The target is a bacterial ester cyclase, with this sequence: MSTRVDDNKALVRRFGEAMNSRQLDILDDIVDPHFIRHCQATPDVDVRSLQGFKEFLRQDTAVFPDSIQTARQVVAEGDLVAVWATYEGTQRGPMGPFPASGRRMKLDFAAFLRLENGKITEMWVTWDNAAALAQLGHLPPAPSKSA

Our starting minibinder is: SFSLSFFKVLIDYFSENASNEDLSEEDREEYRRKIRPLIAYLLKNGGKSPKGIELILEFLKILEKL

Structure prediction before any mutation:
């Protein structure tokens, strides 16, 4: 087994821990300044730098101040790490037109992270927006007759 | 973080269910109650962009069916 694979997994673990602890300055040591995040679930959310990613994270914390991300599966090959994880948090702030619901969300997401020279350089992530809105109470109930 | 993609989820959901002839009037009124604030938000925050206008028109089409 390559020591690169073990090092890359450890770096991605540190990435998750920095976000969970809200210690975003740790990201300066482990994320490339020109970091790019691609998200299929929110393609209009543009993150093209580490500083942009920190702003994204601060906005996310304003909506879900207690959020925790837990990696469930982590695999690595070459310069890529793939993660299946669970995002949990309580909606305490408004999310666009969706008022603070006070409801807890528990939502799985999938991500790939590229690492280069000991730093995270690029990320691809996706999740199910319909599941998120349903859990938070922002989808109407299914039709009563067809249920 | 909020994204306009959340509106597409709602449009798809409402469009599929609004075509259901078995919807009760209570369900129809619940749909109207949920859609009106979304249109209001788009008018305030997105009404100048082509994407925002497109989303407003999609919600209006759904209301017409209800």
């Amino acid at each position: 087994m390559s020591t690169r694979v073990d090092d890359n997994k450890a770096l991605v673990r540190r990435f998750g821990e920095a976000m969970n602890s809200r210690q975003l300055d740790i990201l300066d040591d482990i994320v490339d300044p020109h970091f790019i995040r691609h998200c299929q679930a929110t393609p209009d959310v543009d993150v093209r730098s580490l500083q942009g990613f920190k702003e994204f994270l601060r906005q996310d914390t304003a909506v879900f101040p207690d959020s925790i991300q837990t990696a469930r599966q982590v695999v690595a090959e070459g310069d890529l790490v793939a993660v299946w994880a669970t995002y949990e948090g309580t909606q305490r702030g408004p999310m666009g037109p969706f008022p603070a619901s006070g409801r807890r969300m528990k939502l799985d997401f999938a991500a790939f992270l590229r690492l280069e020279n000991g730093k995270i350089t690029e990320m691809w992530v996706t999740w199910d927006n319909a599941a998120a809105l349903a859990q938070l109470g922002h989808l109407p109930p299914a039709p009563s007759k067809s249920a | 973080s909020f994204s306009l993609s959340f509106f597409k989820v709602l449009i798809d959901y409402f469009s599929e269910n609004a075509s259901n002839e078995d919807l009760s009037e209570e369900d129809r009124e619940e749909y109207r109650r949920k859609i009106r604030p979304l249109i209001a938000y788009l008018l305030k925050n997105g009404g100048k962009s082509p994407k925002g206008i497109e989303l407003i028109l999609e919600f209006l089409k759904i209301l017409e069916k209800l």

Every structure and outcome here is a model's prediction, and none comes from an experiment.

We begin with N17→H/Y41→W. In the binder's first helix, N17 rests on target P143, and in its second, Y41 lies against target G96 and P97. This variant's predicted binding outperforms the starting design's, so it becomes the template, the best design so far, on which we build. Both new residues keep the old partners. Larger ring surfaces may cover the prolines better, though we can't tell which substitution helps.

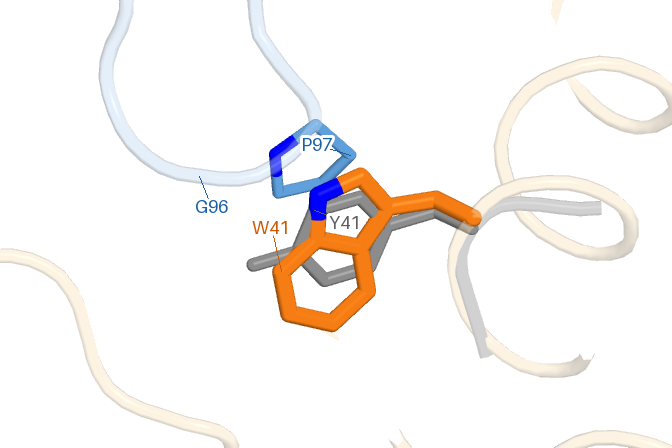
Y41→W beside target G96 and P97, with the old side chain in gray, the new one in orange and target residues in blue. The close-ups each come from a single predicted structure, whose polar contacts are dashed; the text follows the consensus of the predictions, so the two can differ.

The next step is D22→K/Y31→F. Binder D22, in a loop, hydrogen-bonds through its backbone to target S146, while Y31, in the second helix, grazes target P140, P141 and P143. What happens to predicted binding is that it stays about where it was, and we keep the template. K22 has no lasting contact, and F31 settles against target P143. Apparently neither the loop's hydrogen bond nor the tyrosine hydroxyl contributes much here.

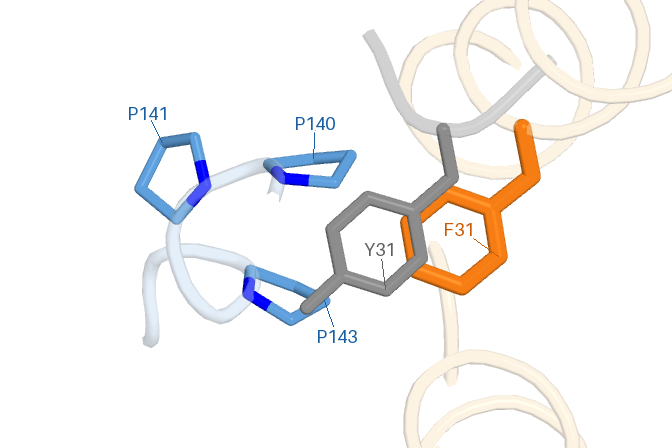
Y31→F with target P140, P141 and P143.

Now take L10→D/H17→I, both in the first helix, where L10 meets target F98 and L139, and H17 meets target P143. Adding this pair should make binding far weaker, so we drop it. I17 still reaches that proline, but D10 only brushes the surrounding target residues. The likelier culprit is aspartate, since a charge is costly to bury among hydrophobic side chains.

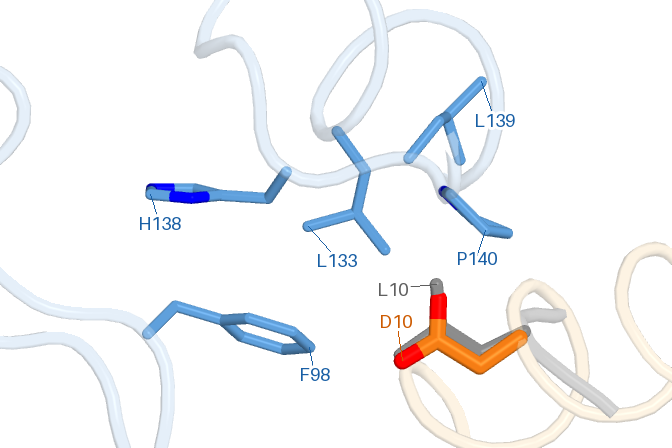
L10→D with target F98, L133, H138, L139 and P140.

In the same helix, we try S5→T/V9→N/Y13→F. S5 hydrogen-bonds to the backbone of target A41, and V9 sits against target N129, A130 and L133. Y13 lies on target L139 and P140 and bonds to the backbone from P140 to A142. Computed for this trio: much weaker binding, so the template stands. The variant can't be placed reliably, leaving no contacts to interpret. A polar asparagine may suit valine's partly hydrophobic site poorly, but any of the three could be responsible.

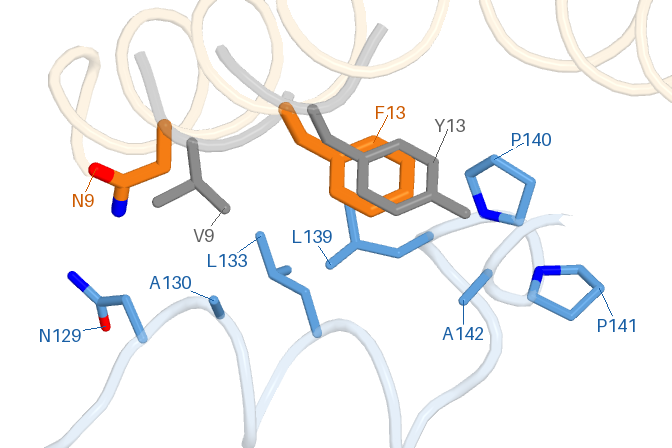
V9→N/Y13→F with target N129, A130, L133 and L139 through A142.

Next comes F7→N/L38→V. Binder F7 and L38 converge on target P97 from the first and second helices. The pair is predicted to be very unfavorable for binding, and we leave it behind. V38 still touches the proline, but N7 lets go, and binder F2 loses target G96 and P97. Shrinking these side chains may loosen a hydrophobic cluster that holds the target's loop.

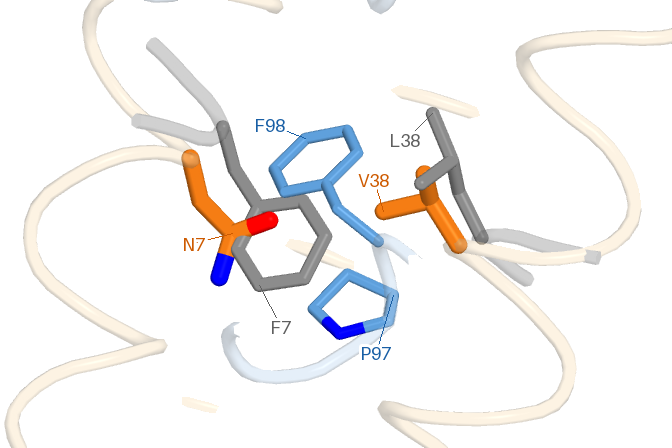
F7→N/L38→V with target P97 and F98.

Consider F6→Q/Y31→R. F6, in the first helix, nestles among target M95, F98, N129 and L133, while Y31 skims target P140, P141 and P143. This variant's modelled binding underperforms the template's, so it isn't kept. Q6 gains a hydrogen bond to target N129, and R31 gains one to the backbone of target P141, but position 6 loses its hydrophobic partners. The new polar contacts probably can't repay that loss of buried surface.

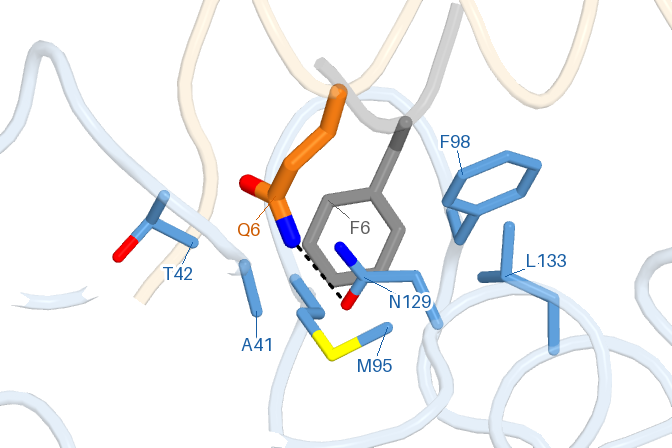
F6→Q with target A41, T42, M95, F98, N129 and L133.

With F2→L/F14→V, we change F2, which spans target M95 through F98 from the binder's opening loop, and F14, which meets target P140 from the first helix. What happens to computed binding is that it goes down sharply, and both phenylalanines stay. L2 reaches only target G96 and P97, and V14 hardly reaches target P140. Both replacements are hydrophobic, which suggests that size or ring shape matters at one or both sites.

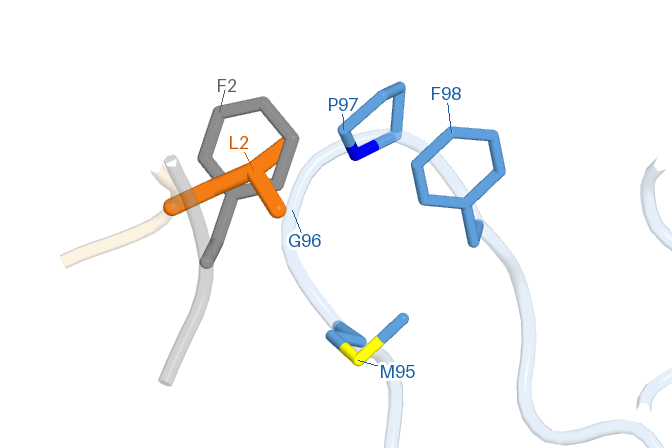
F2→L with target M95, G96, P97 and F98.

Our next step is S5→L/D27→E. Both old residues hydrogen-bond to the target's backbone, S5 at A41 and D27, from the second helix, at S144. Adding these substitutions should weaken binding, so we set them aside. E27 keeps its bond and adds another to the same serine, while L5 trades its bond for contact with target A41 and P43. The small polar serine may simply fit the start of the binder's helix better.

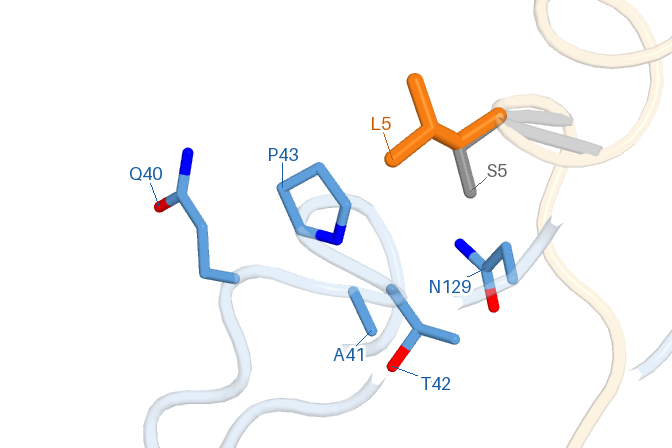
S5→L with target Q40 through P43 and N129.

Now to S1→V/E30→L. S1, at the binder's tip, touches target F56, and E30, in the second helix, has no regular partner on the target. Computed for this pair: tighter binding, making it the new template. V1 reaches target V45, F56, Q59 and D60, and its backbone hydrogen-bonds to D60. L30 makes no lasting contact in this model. Valine filling that pocket is the natural explanation, although leucine could help indirectly.

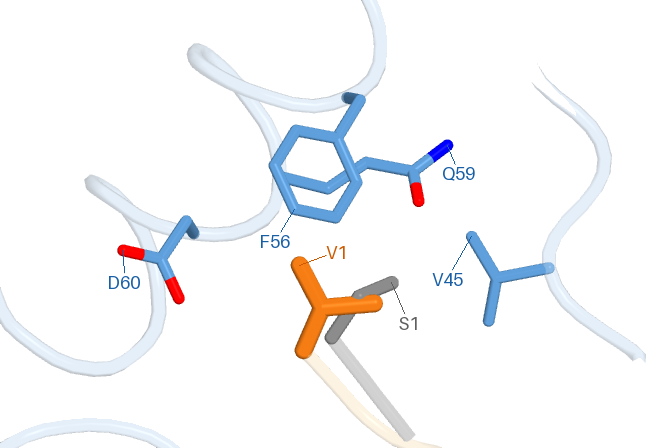
S1→V with target V45, F56, Q59 and D60.

On that template we try F2→L/F6→I/F7→M. Together, these phenylalanines cover target M95 through F98, with F6 also reaching target N129 and L133. The combination is predicted to be strongly unfavorable for binding, and we discard it. No dependable bound structure emerges, so we can only infer that aliphatic side chains fail to reproduce the broad surface of the rings.

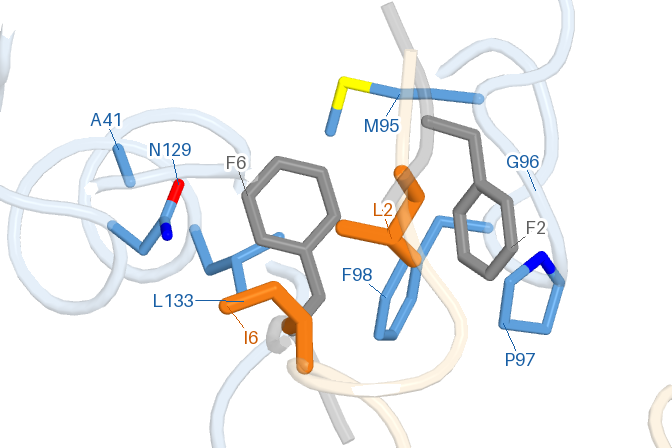
F2→L/F6→I with target A41, M95 through F98, N129 and L133.

Next is Y13→H/D27→L/L55→Y. Y13 lies along target L139 through A142, D27 touches target P143 and bonds to the backbone of S144, and L55, in the third helix, has no steady partner on the target. This variant's predicted binding outperforms the template's, and we carry all three forward. H13 contacts target L139, P140 and A142, keeping the backbone bond to P140. L27 rests on target P143, and Y55 stays out of the interface. Binder H17, N20 and Y31 also gain contacts along this stretch, so the proline-rich segment may fit more snugly, though no single substitution can claim the credit.

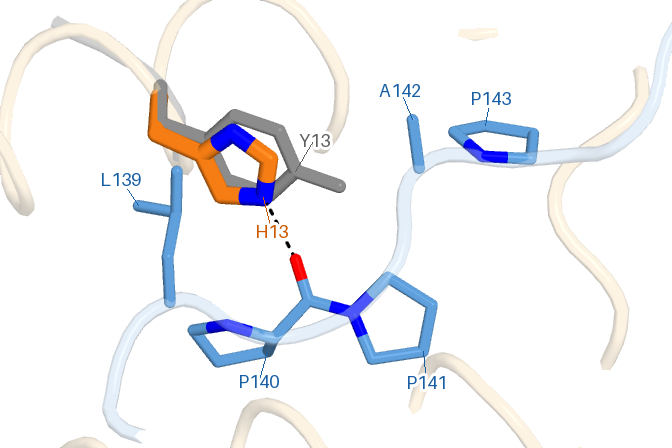
Y13→H with target L139 through P143.

Then we have L38→Y/K51→R. L38 touches target P97, while K51, in the third helix, makes no consistent contact. What happens to modelled binding is that it more or less stays put, as does the template. Y38 reaches target F98 as well as P97, R51 finds no partner, and binder K34 loses target P140. Position 38 seems to have room for a ring without needing one.

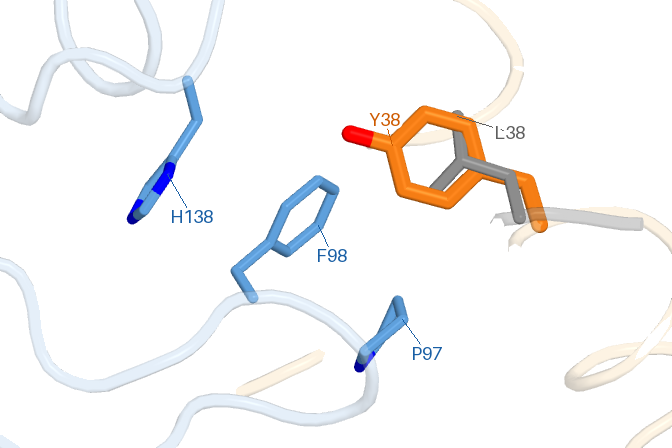
L38→Y with target P97, F98 and H138.

In N20→S/K51→R, the same third-helix substitution accompanies one at N20, a loop residue resting on target P143. Adding these should make binding little different, and the template is unchanged. S20 only skims the proline, and R51 again makes no contact, so the asparagine's contribution is probably minor.

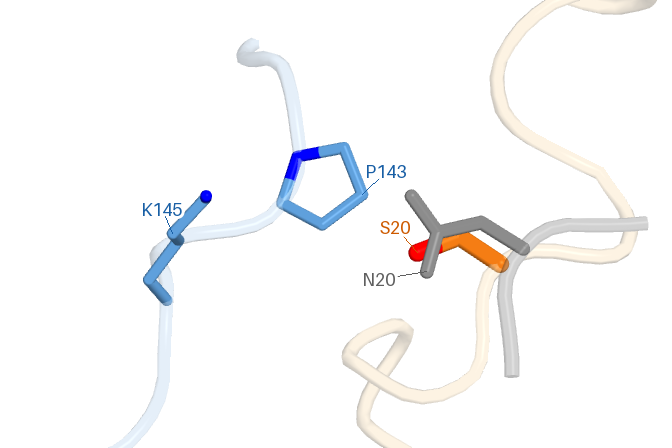
N20→S with target P143 and K145.

Now take F2→Q/K51→R, recalling that F2 covers target M95 through F98 and K51 sits outside the interface. Computed for this pair: weaker binding, so we pass it over. Q2 leaves that loop and merely brushes target D44, while binder V1 loses its hold on target D60. Since R51 appears in two neutral variants, losing the ring is the likely cause.

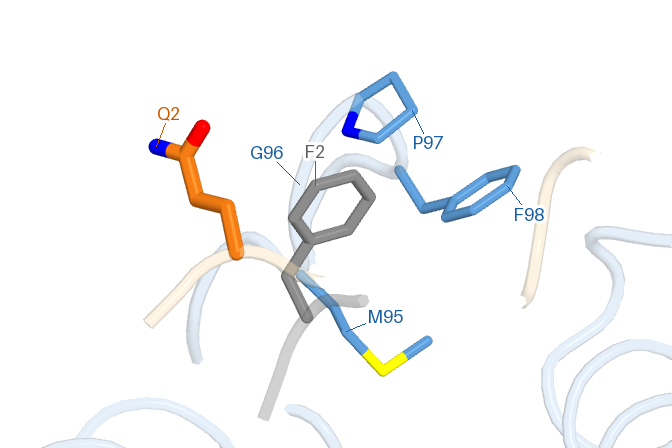
F2→Q with target M95, G96, P97 and F98.

The step S24→T/P37→I/K51→R changes a loop, the second helix and the third, at positions with no stable target contact. It is predicted to be highly unfavorable for binding, and the template holds. The variant has no trustworthy placement, and contacts don't explain the result. Perhaps replacing the proline or the loop serine alters how the binder's helices sit together.

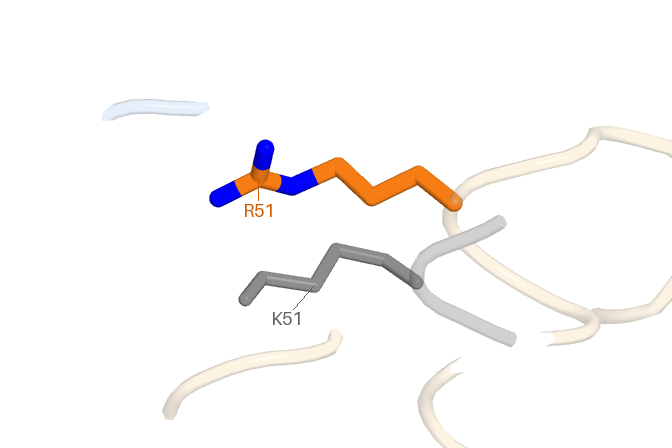
K51→R, with the variant laid onto the template's pose and no target residue close enough to draw.

With V1→S/H17→N, we restore two starting residues. V1 sits among target V45, F56, Q59 and D60, and H17 lies against target A142 and P143. This variant's predicted binding underperforms the template's by a wide margin, so valine and histidine remain. Its bound arrangement is too uncertain to read. The loss suggests that at least one of these residues is an important anchor, without telling us which.

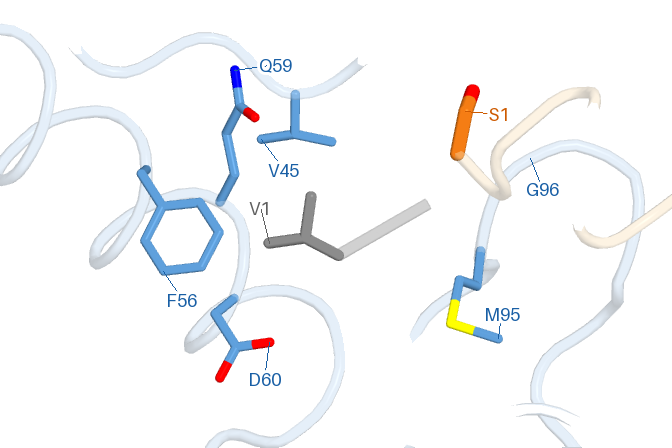
V1→S, with the variant laid onto the template's pose, beside target V45, F56, Q59, D60, M95 and G96.

We turn to L27→I/L38→A in the second helix, where L27 meets target P143 and L38 meets target P97. What happens to predicted binding is that it goes down, and we keep both leucines. Neither replacement holds a steady contact, and binder N20 also loses target P143. Alanine is probably too short, and isoleucine's branching may direct it away from its proline.

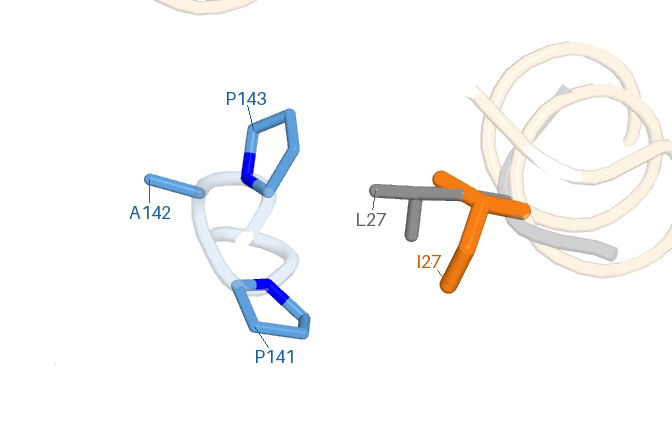
L27→I with target P141, A142 and P143.

The best design overall therefore carries S1→V/Y13→H/N17→H/D27→L/E30→L/Y41→W/L55→Y. Its predicted binding is far better than the starting design's, and its interface is modelled with confidence.

Here is its sequence: VFSLSFFKVLIDHFSEHASNEDLSEELRELYRRKIRPLIAWLLKNGGKSPKGIEYILEFLKILEKL

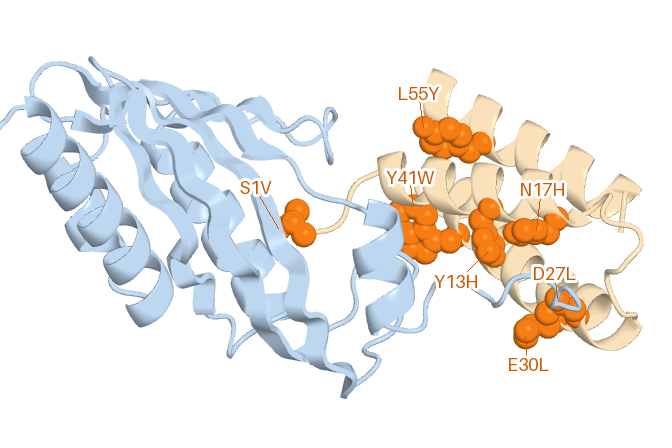
The whole final complex, with the target in pale blue, the binder in pale orange and side chains that differ from the start as orange spheres.

So what does this target want? The predictions favor hydrophobic coverage of two loops. Around target M95 through F98, they favor aromatic rings at binder positions 2, 6 and 7, supported by W41 and a leucine or tyrosine at 38. Along target L139 through P143, the favored design presents H13, F14, H17 and L27, with binder V9 and L10 covering the hydrophobic surface between the loops. At the binder's tip, it has a valine beside target V45 and F56, and small polar residues, S3 and S5, hydrogen-bonding to target D44 and A41 respectively.

Because the substitutions come in groups, these individual preferences are inferences. Still, the predictions argue against putting charged or polar groups into the hydrophobic patch, shrinking its phenylalanines, or trading that coverage for extra hydrogen bonds. They also favor caution away from the interface, where substitutions can sharply weaken expected binding.